User: The target is 3-hydroxyacyl-ACP dehydratase from Elusimicrobiaceae.

Target sequence: MSLETALKNCFTGRRENRFLYLIPPGFPAFEGHFPGNPLLPAVCQTGLCADALSRQEGKPLEISAVARAKFMRPVLPGAQVQITLTPRPDGKTLCELADPISGQKFSQIIVQVKERV

Starting nanobody, numbered sequentially: QVQLVESGGGLVQAGDSLRVSCAGSGFTFSNYLLGWFRQAPGKEREFVASINNNDVAYYADSVRGRFTISRDNAESMMYLQMNSLKPEDTAVYYCAATPILTFETLKPPYKWYWGQGTQVTVSS

Predicted starting complex, target first:
């Protein structure tokens, strides 16, 4: 199973500009990242942002640039994650990853996307 | 209230197969992520396999290709088929479940639920 497909399979729901994901304990990217301390890699978090944007826009999108990323808390195996998408005046998108119950922030990522051809 | 009960553990020889089962009650199986974990003596509990509500399965590298997770939502049963067993598979096997959150079900507390475990022993 490709990493992109594995990320898409984590999606559990949407309400307006908010998207829910469940990162299963066996999610492939935890392997080797890091032994004894599994954390969801940054590339997977930007991949979730791309998936959420693709669902919002109804077309396949991929990340063309990451303008800024701030990581505040690790996303651990079994985590449930809410992604909130906020458009910016410069045409980029702010993606905020947080615990959907507590509101604790995992990351804030500003991305530029392009349509996948 | 959520309850999980494992069964089917036992003593087998290396190369044998064994199926362990998990019976769930007090919740709707199809609304939960389900999984198997194991713990050998003196070691931390480790992930074995999980299955989501769309029947997408994930496996630890140590068991991929030998173990198969499945679920029967109508009977509220989850299974782990363990083939080509090795002595290093010896452990207490726990079934686990956690609710899959939706915007209709975002109510605390969300948590993982665990069974009591079933012993699997693989002799050489």
């Amino acid at each position: 199973m490709s990493l992109e497909t594995a990320l898409k399979n984590c999606f559990t729901g949407r309400r307006e500009n908010r998207f829910l994901y469940l990162i299963p304990p066996g999610f492939p990217a935890f392997e080797g990242h890091f032994p004894g301390n599994p954390l969801l890699p940054a590339v997977c978090q930007t991949g979730l942002c791309a998936d959420a944007l693709s669902r919002q826009e109804g077309k396949p999108l991929e990340i063309s640039a990451v303008a800024r990323a701030k990581f505040m808390r690790p996303v651990l195996p079994g985590a449930q994650v809410q992604i909130t998408l906020t458009p910016r005046p410069d045409g980029k998108t702010l993606c905020e990853l947080a615990d959907p119950i507590s509101g604790q922030k995992f990351s804030q990522i500003i991305v530029q996307v392009k349509e996948r051809v | 209230q959520v309850q999980l009960v494992e069964s089917g553990g036992g003593l087998v020889q290396a190369g044998d197969s064994l199926r362990v089962s998990c019976a769930g009650s007090g919740f709707t199986f199809s609304n939960y992520l389900l999984g198997w974990f194991r713990q050998a003596p003196g070691k931390e509990r480790e992930f074995v396999a999980s299955i989501n509500n769309n029947d997408v399965a994930y496996y630890a590298d140590s068991v991929r290709g030998r173990f198969t997770i499945s679920r029967d939502n109508a009977e509220s049963m989850m299974y782990l088929q363990m083939n080509s067993l090795k002595p290093e598979d010896t452990a207490v096997y726990y079934c686990a479940a956690t609710p899959i959150l939706t915007f209709e079900t975002l109510k605390p507390p969300y948590k993982w639920y665990w069974g009591q475990g079933t012993q699997v022993t693989v002799s050489s």

Advisor: All structures and binding effects here are computed rather than measured, and may be mistaken.

User: How does mutating the binder's proline 108 to methionine affect the bound state?

Advisor: It is predicted to be essentially unaltered. Pro108, in CDR3, only grazes the target's Ile101, and methionine finds no lasting partner, so little seems at stake. The starting design stays.

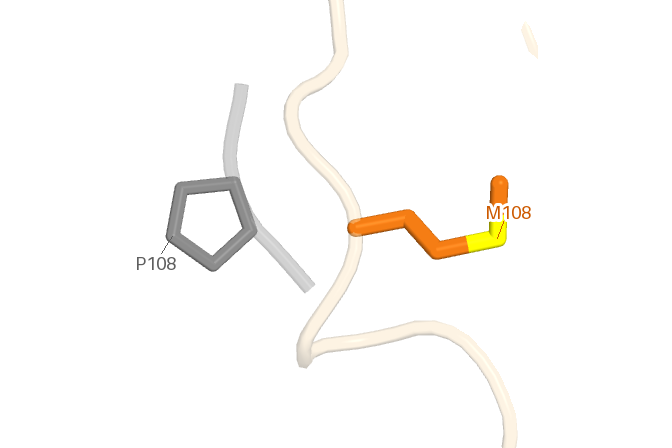
Proline 108 to methionine, old binder overlaid on the new pose, with the old side chain gray, the new orange, and no target residues (otherwise blue) near enough to draw. Each close-up shows one of several predicted models, with close polar atoms joined by dashes; the discussion ignores those that don't recur across predictions.

User: After serine 50 to arginine, phenylalanine 103 to tyrosine and leucine 106 to tyrosine, how well does it bind?

Advisor: Probably far less well, and no reliable pose emerges. Ser50 in CDR2 originally skims the target's Pro24 and Gly26. In CDR3, Phe103 lies against target Gly13, Arg14, Arg15, Arg18 and Leu20, while Leu106 meets target Pro100 and Ile101. Every replacement is larger, so crowding is possible, but no culprit is isolated.

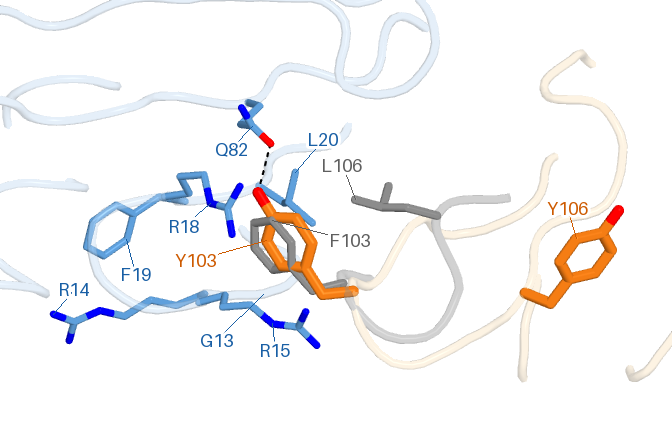
Phenylalanine 103 and leucine 106 to tyrosine, with target Arg15, Arg18 and Leu20.

User: I'm considering ordering tyrosine 58 to valine, phenylalanine 103 to valine and tyrosine 110 to histidine. Better or worse?

Advisor: Much worse, by prediction, with no dependable pose. Besides Phe103, this candidate gives up CDR2's Tyr58, which covers target Met1, Pro24, Gly26 and Pro28, and CDR3's Tyr110, which rests on target Gln80 and hydrogen-bonds to the Gly78 backbone. Smaller side chains probably cannot cover those surfaces.

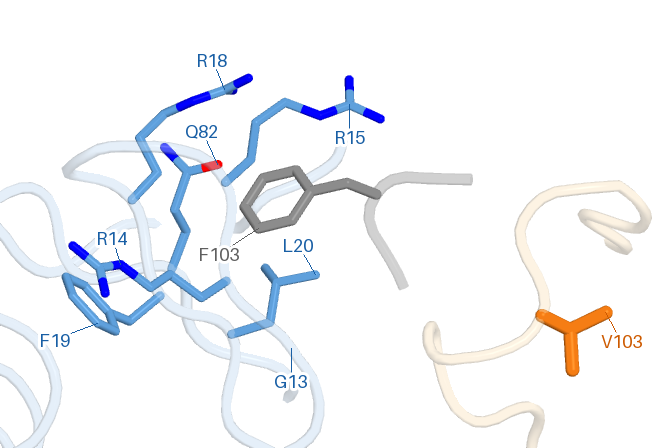
Phenylalanine 103 to valine, overlaid on the earlier pose, with target Arg15, Arg18 and Leu20.

User: What does leucine 101 to aspartate do to the bound state?

Advisor: It is predicted to be severely destabilised, leaving no trustworthy pose. The binder's Leu101 packs against target Gln80 and Ile101 and makes backbone hydrogen bonds with target Thr12 and Gln80. Aspartate likely puts a charge, costly to strip of water, where a hydrophobic side chain fits.

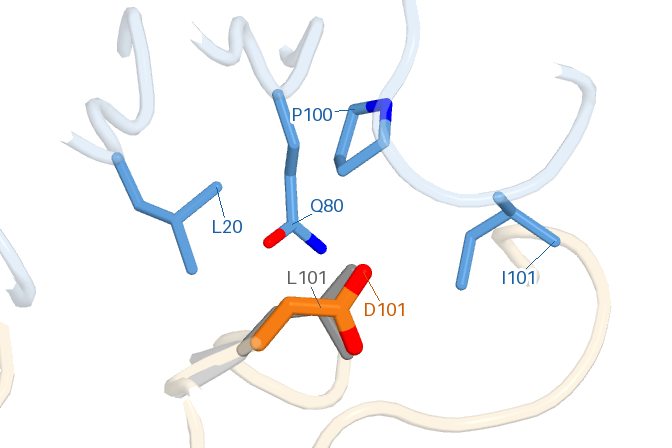
Leucine 101 to aspartate, with target Leu20, Gln80, Pro100 and Ile101.

User: How well does it bind after threonine 102 to valine, phenylalanine 103 to tyrosine and proline 108 to valine?

Advisor: Probably about as well as before. Tyr103 keeps the ring's contacts and adds a hydrogen bond to target Gln82. Val102, like threonine, only brushes target Thr12 and Leu20, and Val108 has no stable contact. Tyrosine appears tolerable at 103, without a net gain here. The starting design remains the best design so far.

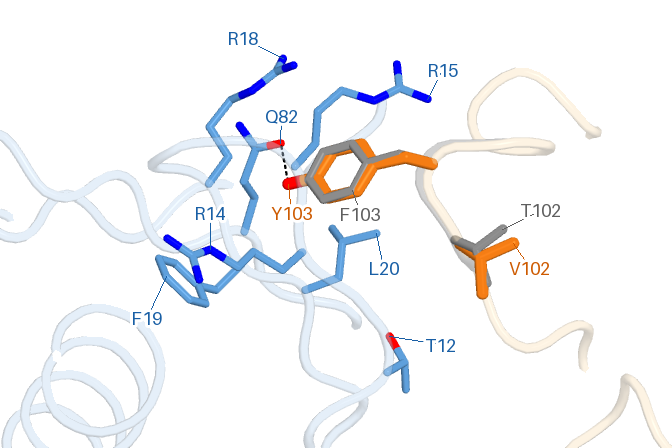
Phenylalanine 103 to tyrosine and threonine 102 to valine, with target Thr12, Arg15, Leu20 and Gln82.

User: Would leucine 33 to phenylalanine, valine 56 to serine and phenylalanine 103 to tyrosine be a better order?

Advisor: No, predicted binding drops. In CDR1, Phe33 extends leucine's contact with target Leu22 to Pro24 and Pro25, and Tyr103 hydrogen-bonds to target Gln82 and Arg15. However, Ser56 in CDR2 largely loses valine's packing on target Asn9, and the binder's Tyr110 trades its hydrogen bond for contact with target Ile101. Since Tyr103 was tolerated earlier, the other mutations are likelier causes.

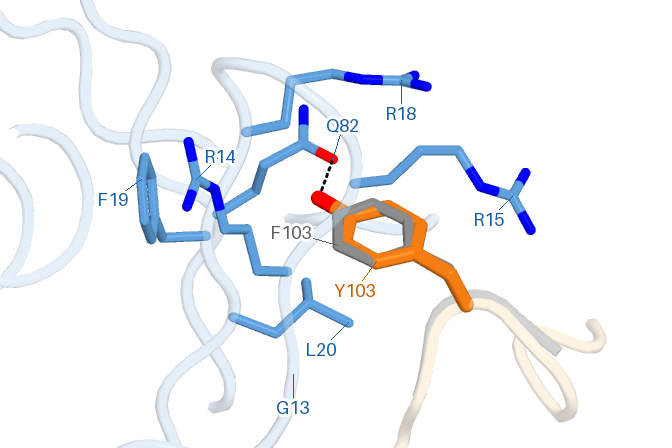
Phenylalanine 103 to tyrosine, with target Arg15, Arg18, Leu20 and Gln82.

User: How does the bound state respond to leucine 33 to methionine, phenylalanine 103 to glutamine and leucine 106 to tryptophan?

Advisor: It is strongly destabilised in the prediction. Gln103 makes a backbone hydrogen bond with target Arg15 but loses the ring's packing. Trp106 leaves target Pro100 and Ile101 for Arg15, Arg18, Leu20 and Gln82, while Met33 adds target Pro24 and Pro25. These gains apparently cannot replace the original fit.

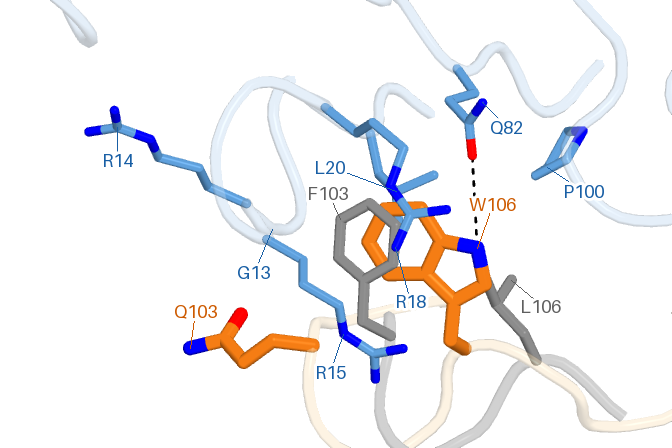
Phenylalanine 103 to glutamine and leucine 106 to tryptophan, with target Arg15, Arg18, Leu20 and Pro100.

User: And how well does it bind with leucine 33 to tyrosine, phenylalanine 103 to isoleucine and tyrosine 110 to phenylalanine?

Advisor: Probably much less well, with no credible pose to inspect. Tyr33 adds bulk by target Leu22, Phe110 lacks the hydroxyl available to the target's Gly78 backbone, and Ile103 replaces a flat ring with a branched chain. Any of these could contribute.

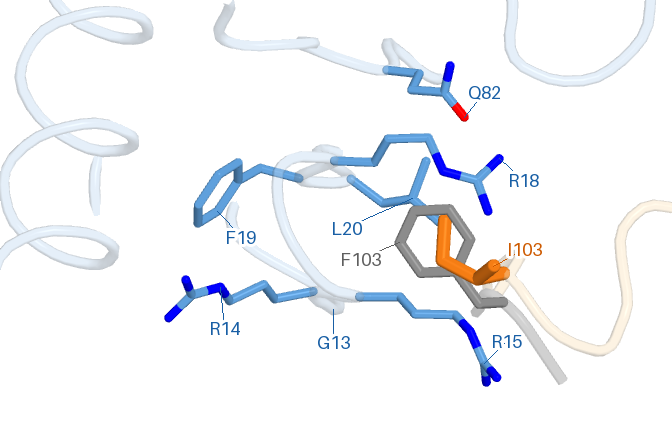
Phenylalanine 103 to isoleucine, with target Arg14, Arg15, Arg18 and Leu20.

User: If I order phenylalanine 103 to serine alone, is that better or worse?

Advisor: Far worse; predicted binding falls sharply. Serine merely grazes target Leu20, abandoning Gly13 and the arginines, and the binder's Leu106 loses target Ile101. This isolates position 103, suggesting that a broad ring suits the surface offered by the target's leucine and long arginine side chains.

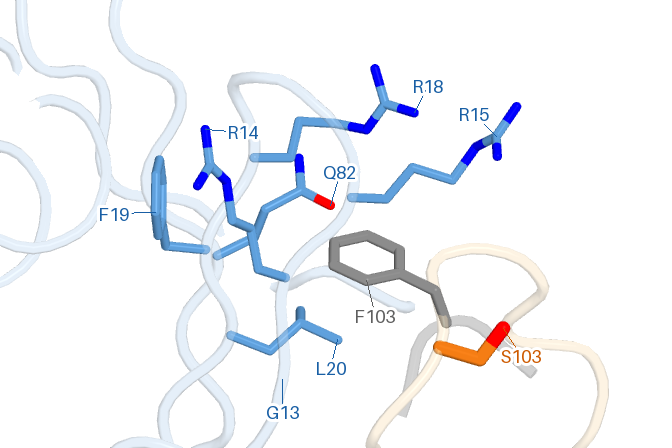
Phenylalanine 103 to serine, with target Gly13, Arg15, Arg18 and Leu20.

User: What is the impact of proline 99 to leucine on the bound state?

Advisor: It is predicted to be stabilised, making this the best design so far. This CDR3 position keeps its backbone hydrogen bond to target Gln80, while the binder's Tyr110 gains target Ile101 and loses its bond to Gly78. That exchange also occurred in a poorer candidate, so the contacts don't explain the gain. Removing proline's constraint may let the loop settle.

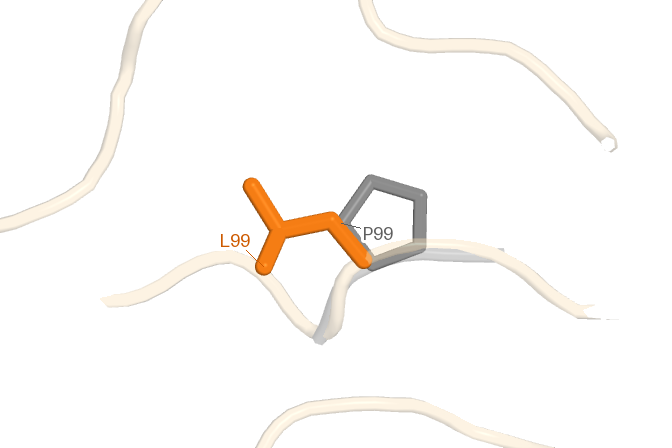
Proline 99 to leucine, with no target residue near enough to draw.

User: Keeping Leu99, how well does it bind after tyrosine 59 to glutamine, leucine 106 to isoleucine and proline 108 to isoleucine?

Advisor: Probably better, and all three carry forward. Ile106 keeps target Pro100 and swaps Ile101 for Leu20, while the binder's Leu101 gains target Pro100 and Tyr58 picks up target Met1. Gln59, like tyrosine, only skims target Glu31, and Ile108 touches target Ile101 more lightly than proline did. Hydrophobic repacking may help, though no mutation can be credited individually.

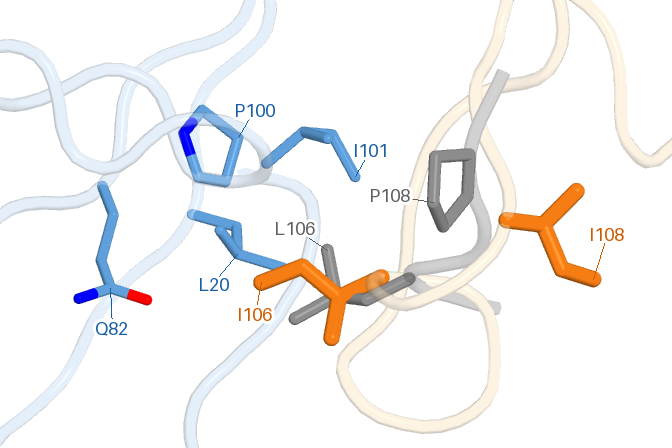
Leucine 106 and proline 108 to isoleucine, with target Leu20, Pro100 and Ile101.

User: Would leucine 33 to histidine, phenylalanine 103 to glycine and glutamate 104 to glutamine beat the best design so far?

Advisor: No, binding is expected to be far worse. His33 retains target Leu22 and Pro24, but Gly103 scarcely reaches the patch the ring covered. Gln104 loses glutamate's already faint contact with target Arg15, and the binder's Tyr58 and Ile100 also shed contacts. Given the serine result, the missing ring is the leading suspect.

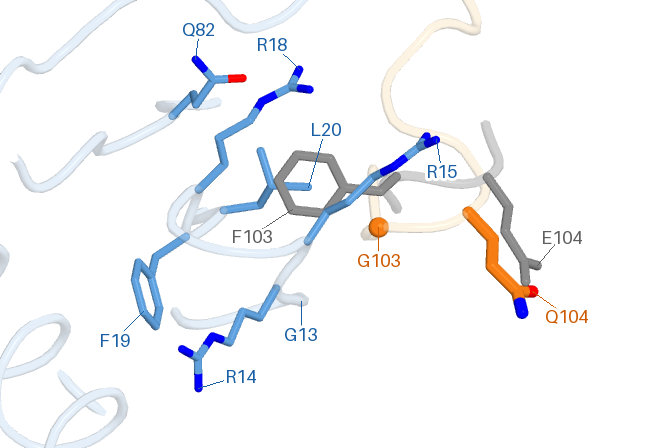
Phenylalanine 103 to glycine and glutamate 104 to glutamine, with target Arg15, Arg18 and Leu20.

User: What happens to the bound state with leucine 33 to isoleucine, asparagine 52 to leucine and phenylalanine 103 to tyrosine?

Advisor: It is predicted to be greatly destabilised. Ile33 keeps leucine's partners, Leu52 in CDR2 exchanges a light touch on target Asn9 for packing on Pro24, and Tyr103 hydrogen-bonds to target Arg15 and Gln82. The binder's Tyr58 loses target Met1, but the contacts hardly explain so large a drop.

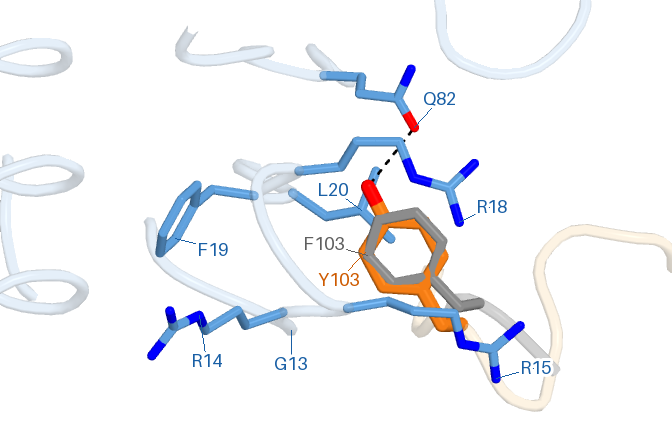
Phenylalanine 103 to tyrosine, with target Arg15, Arg18, Leu20 and Gln82.

User: How well does it bind after threonine 98 to leucine, glutamate 104 to aspartate and isoleucine 106 to leucine?

Advisor: Probably better, so this becomes the best design so far. Asp104 forms a salt bridge with target Arg15, which glutamate had in the starting design but had since let slip. Leu106 returns to target Pro100 and Ile101. Leu98 in CDR3 brushes target Leu22 and Gly78 as well as threonine's partner Gln80. The charge pair may contribute, but it isn't tested alone.

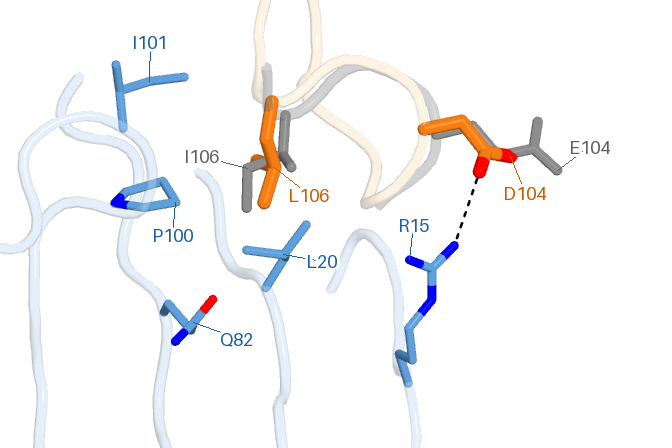
Isoleucine 106 to leucine and glutamate 104 to aspartate, with target Arg15, Pro100 and Ile101.

User: Is adding leucine 33 to alanine, leucine 98 to glutamate and aspartate 104 to isoleucine a better or worse order?

Advisor: Much worse, according to the prediction. Ala33 loses target Pro24 and nearly loses Leu22, Ile104 forfeits the salt bridge, and the binder's Ile100 comes off target Leu22. Glu98 gains a hydrogen bond to target Gln80, apparently too little to compensate.

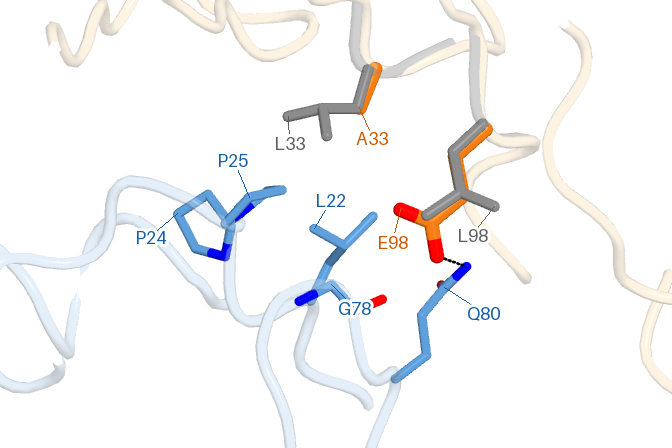
Leucine 98 to glutamate and leucine 33 to alanine, with target Leu22, Pro24 and Gln80.

User: How do valine 56 to histidine, leucine 101 to histidine and leucine 106 to tyrosine affect the bound state?

Advisor: It is predicted to be heavily destabilised. His56 adds a hydrogen bond to target Asn9. His101 keeps its backbone bond to target Gln80 and contact with Ile101, but shifts its packing from Gln80 to Pro100. Tyr106 has no persistent contact. The target's Pro100 and Ile101 loop seems to prefer aliphatic partners to polar rings.

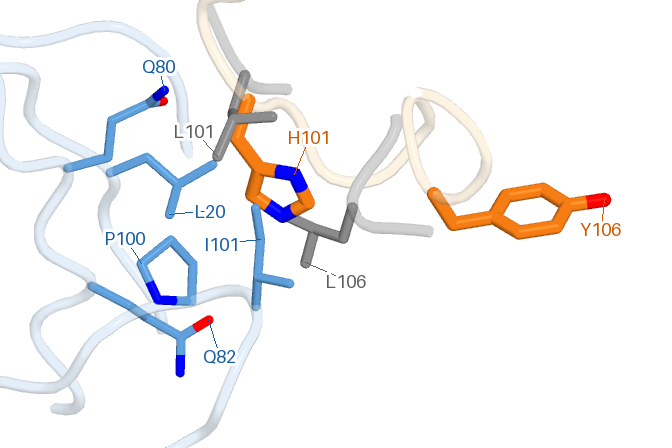
Leucine 101 to histidine and leucine 106 to tyrosine, with target Gln80, Pro100 and Ile101.

User: Which design is best overall, and what does this target want?

Advisor: The best carries Gln59, Leu98, Leu99, Asp104 and Ile108, with Leu106 restored. It is predicted to bind far better than the start, with a confidently modelled interface.

Its sequence is: QVQLVESGGGLVQAGDSLRVSCAGSGFTFSNYLLGWFRQAPGKEREFVASINNNDVAYQADSVRGRFTISRDNAESMMYLQMNSLKPEDTAVYYCAALLILTFDTLKIPYKWYWGQGTQVTVSS

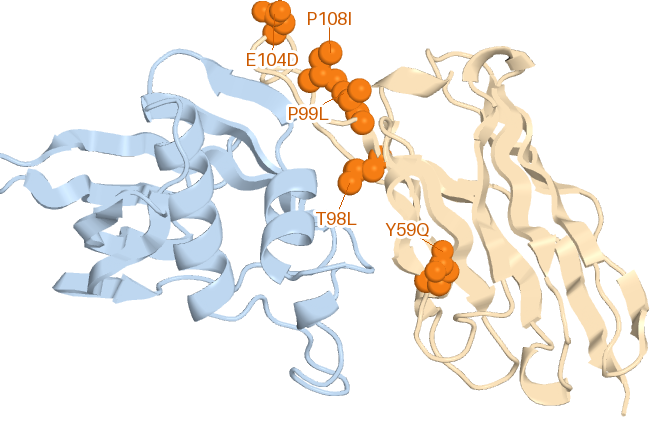
The final complex, with the target pale blue, the binder pale orange and side chains differing from the start as orange spheres.

The predictions favor an aromatic ring at binder position 103 against target Arg14, Arg15, Arg18 and Leu20, with phenylalanine the safest choice, and an acidic residue at 104 for target Arg15. They favor leucine at 101 and leucine or isoleucine at 106 by the target's Pro100 and Ile101 loop. Leucine is preferred to proline at 99, and the binder's backbone at 99 and 101 hydrogen-bonds to target Gln80.

Hydrophobic and aromatic residues carry much of the rest: binder Leu33 and Ile100 on target Leu22, Val56 on Asn9, Tyr110 on Gln80 and Ile101, and Phe37, Phe47, Tyr58 and Trp112 around the target's Pro24 to Pro28 stretch. Every candidate that replaced Leu33 fared worse, though always alongside other mutations.

The predictions argue against losing the ring at 103, placing a negative charge at 101 and, less certainly, putting bulky aromatics at 106. They also warn against trading snug packing for extra hydrogen bonds.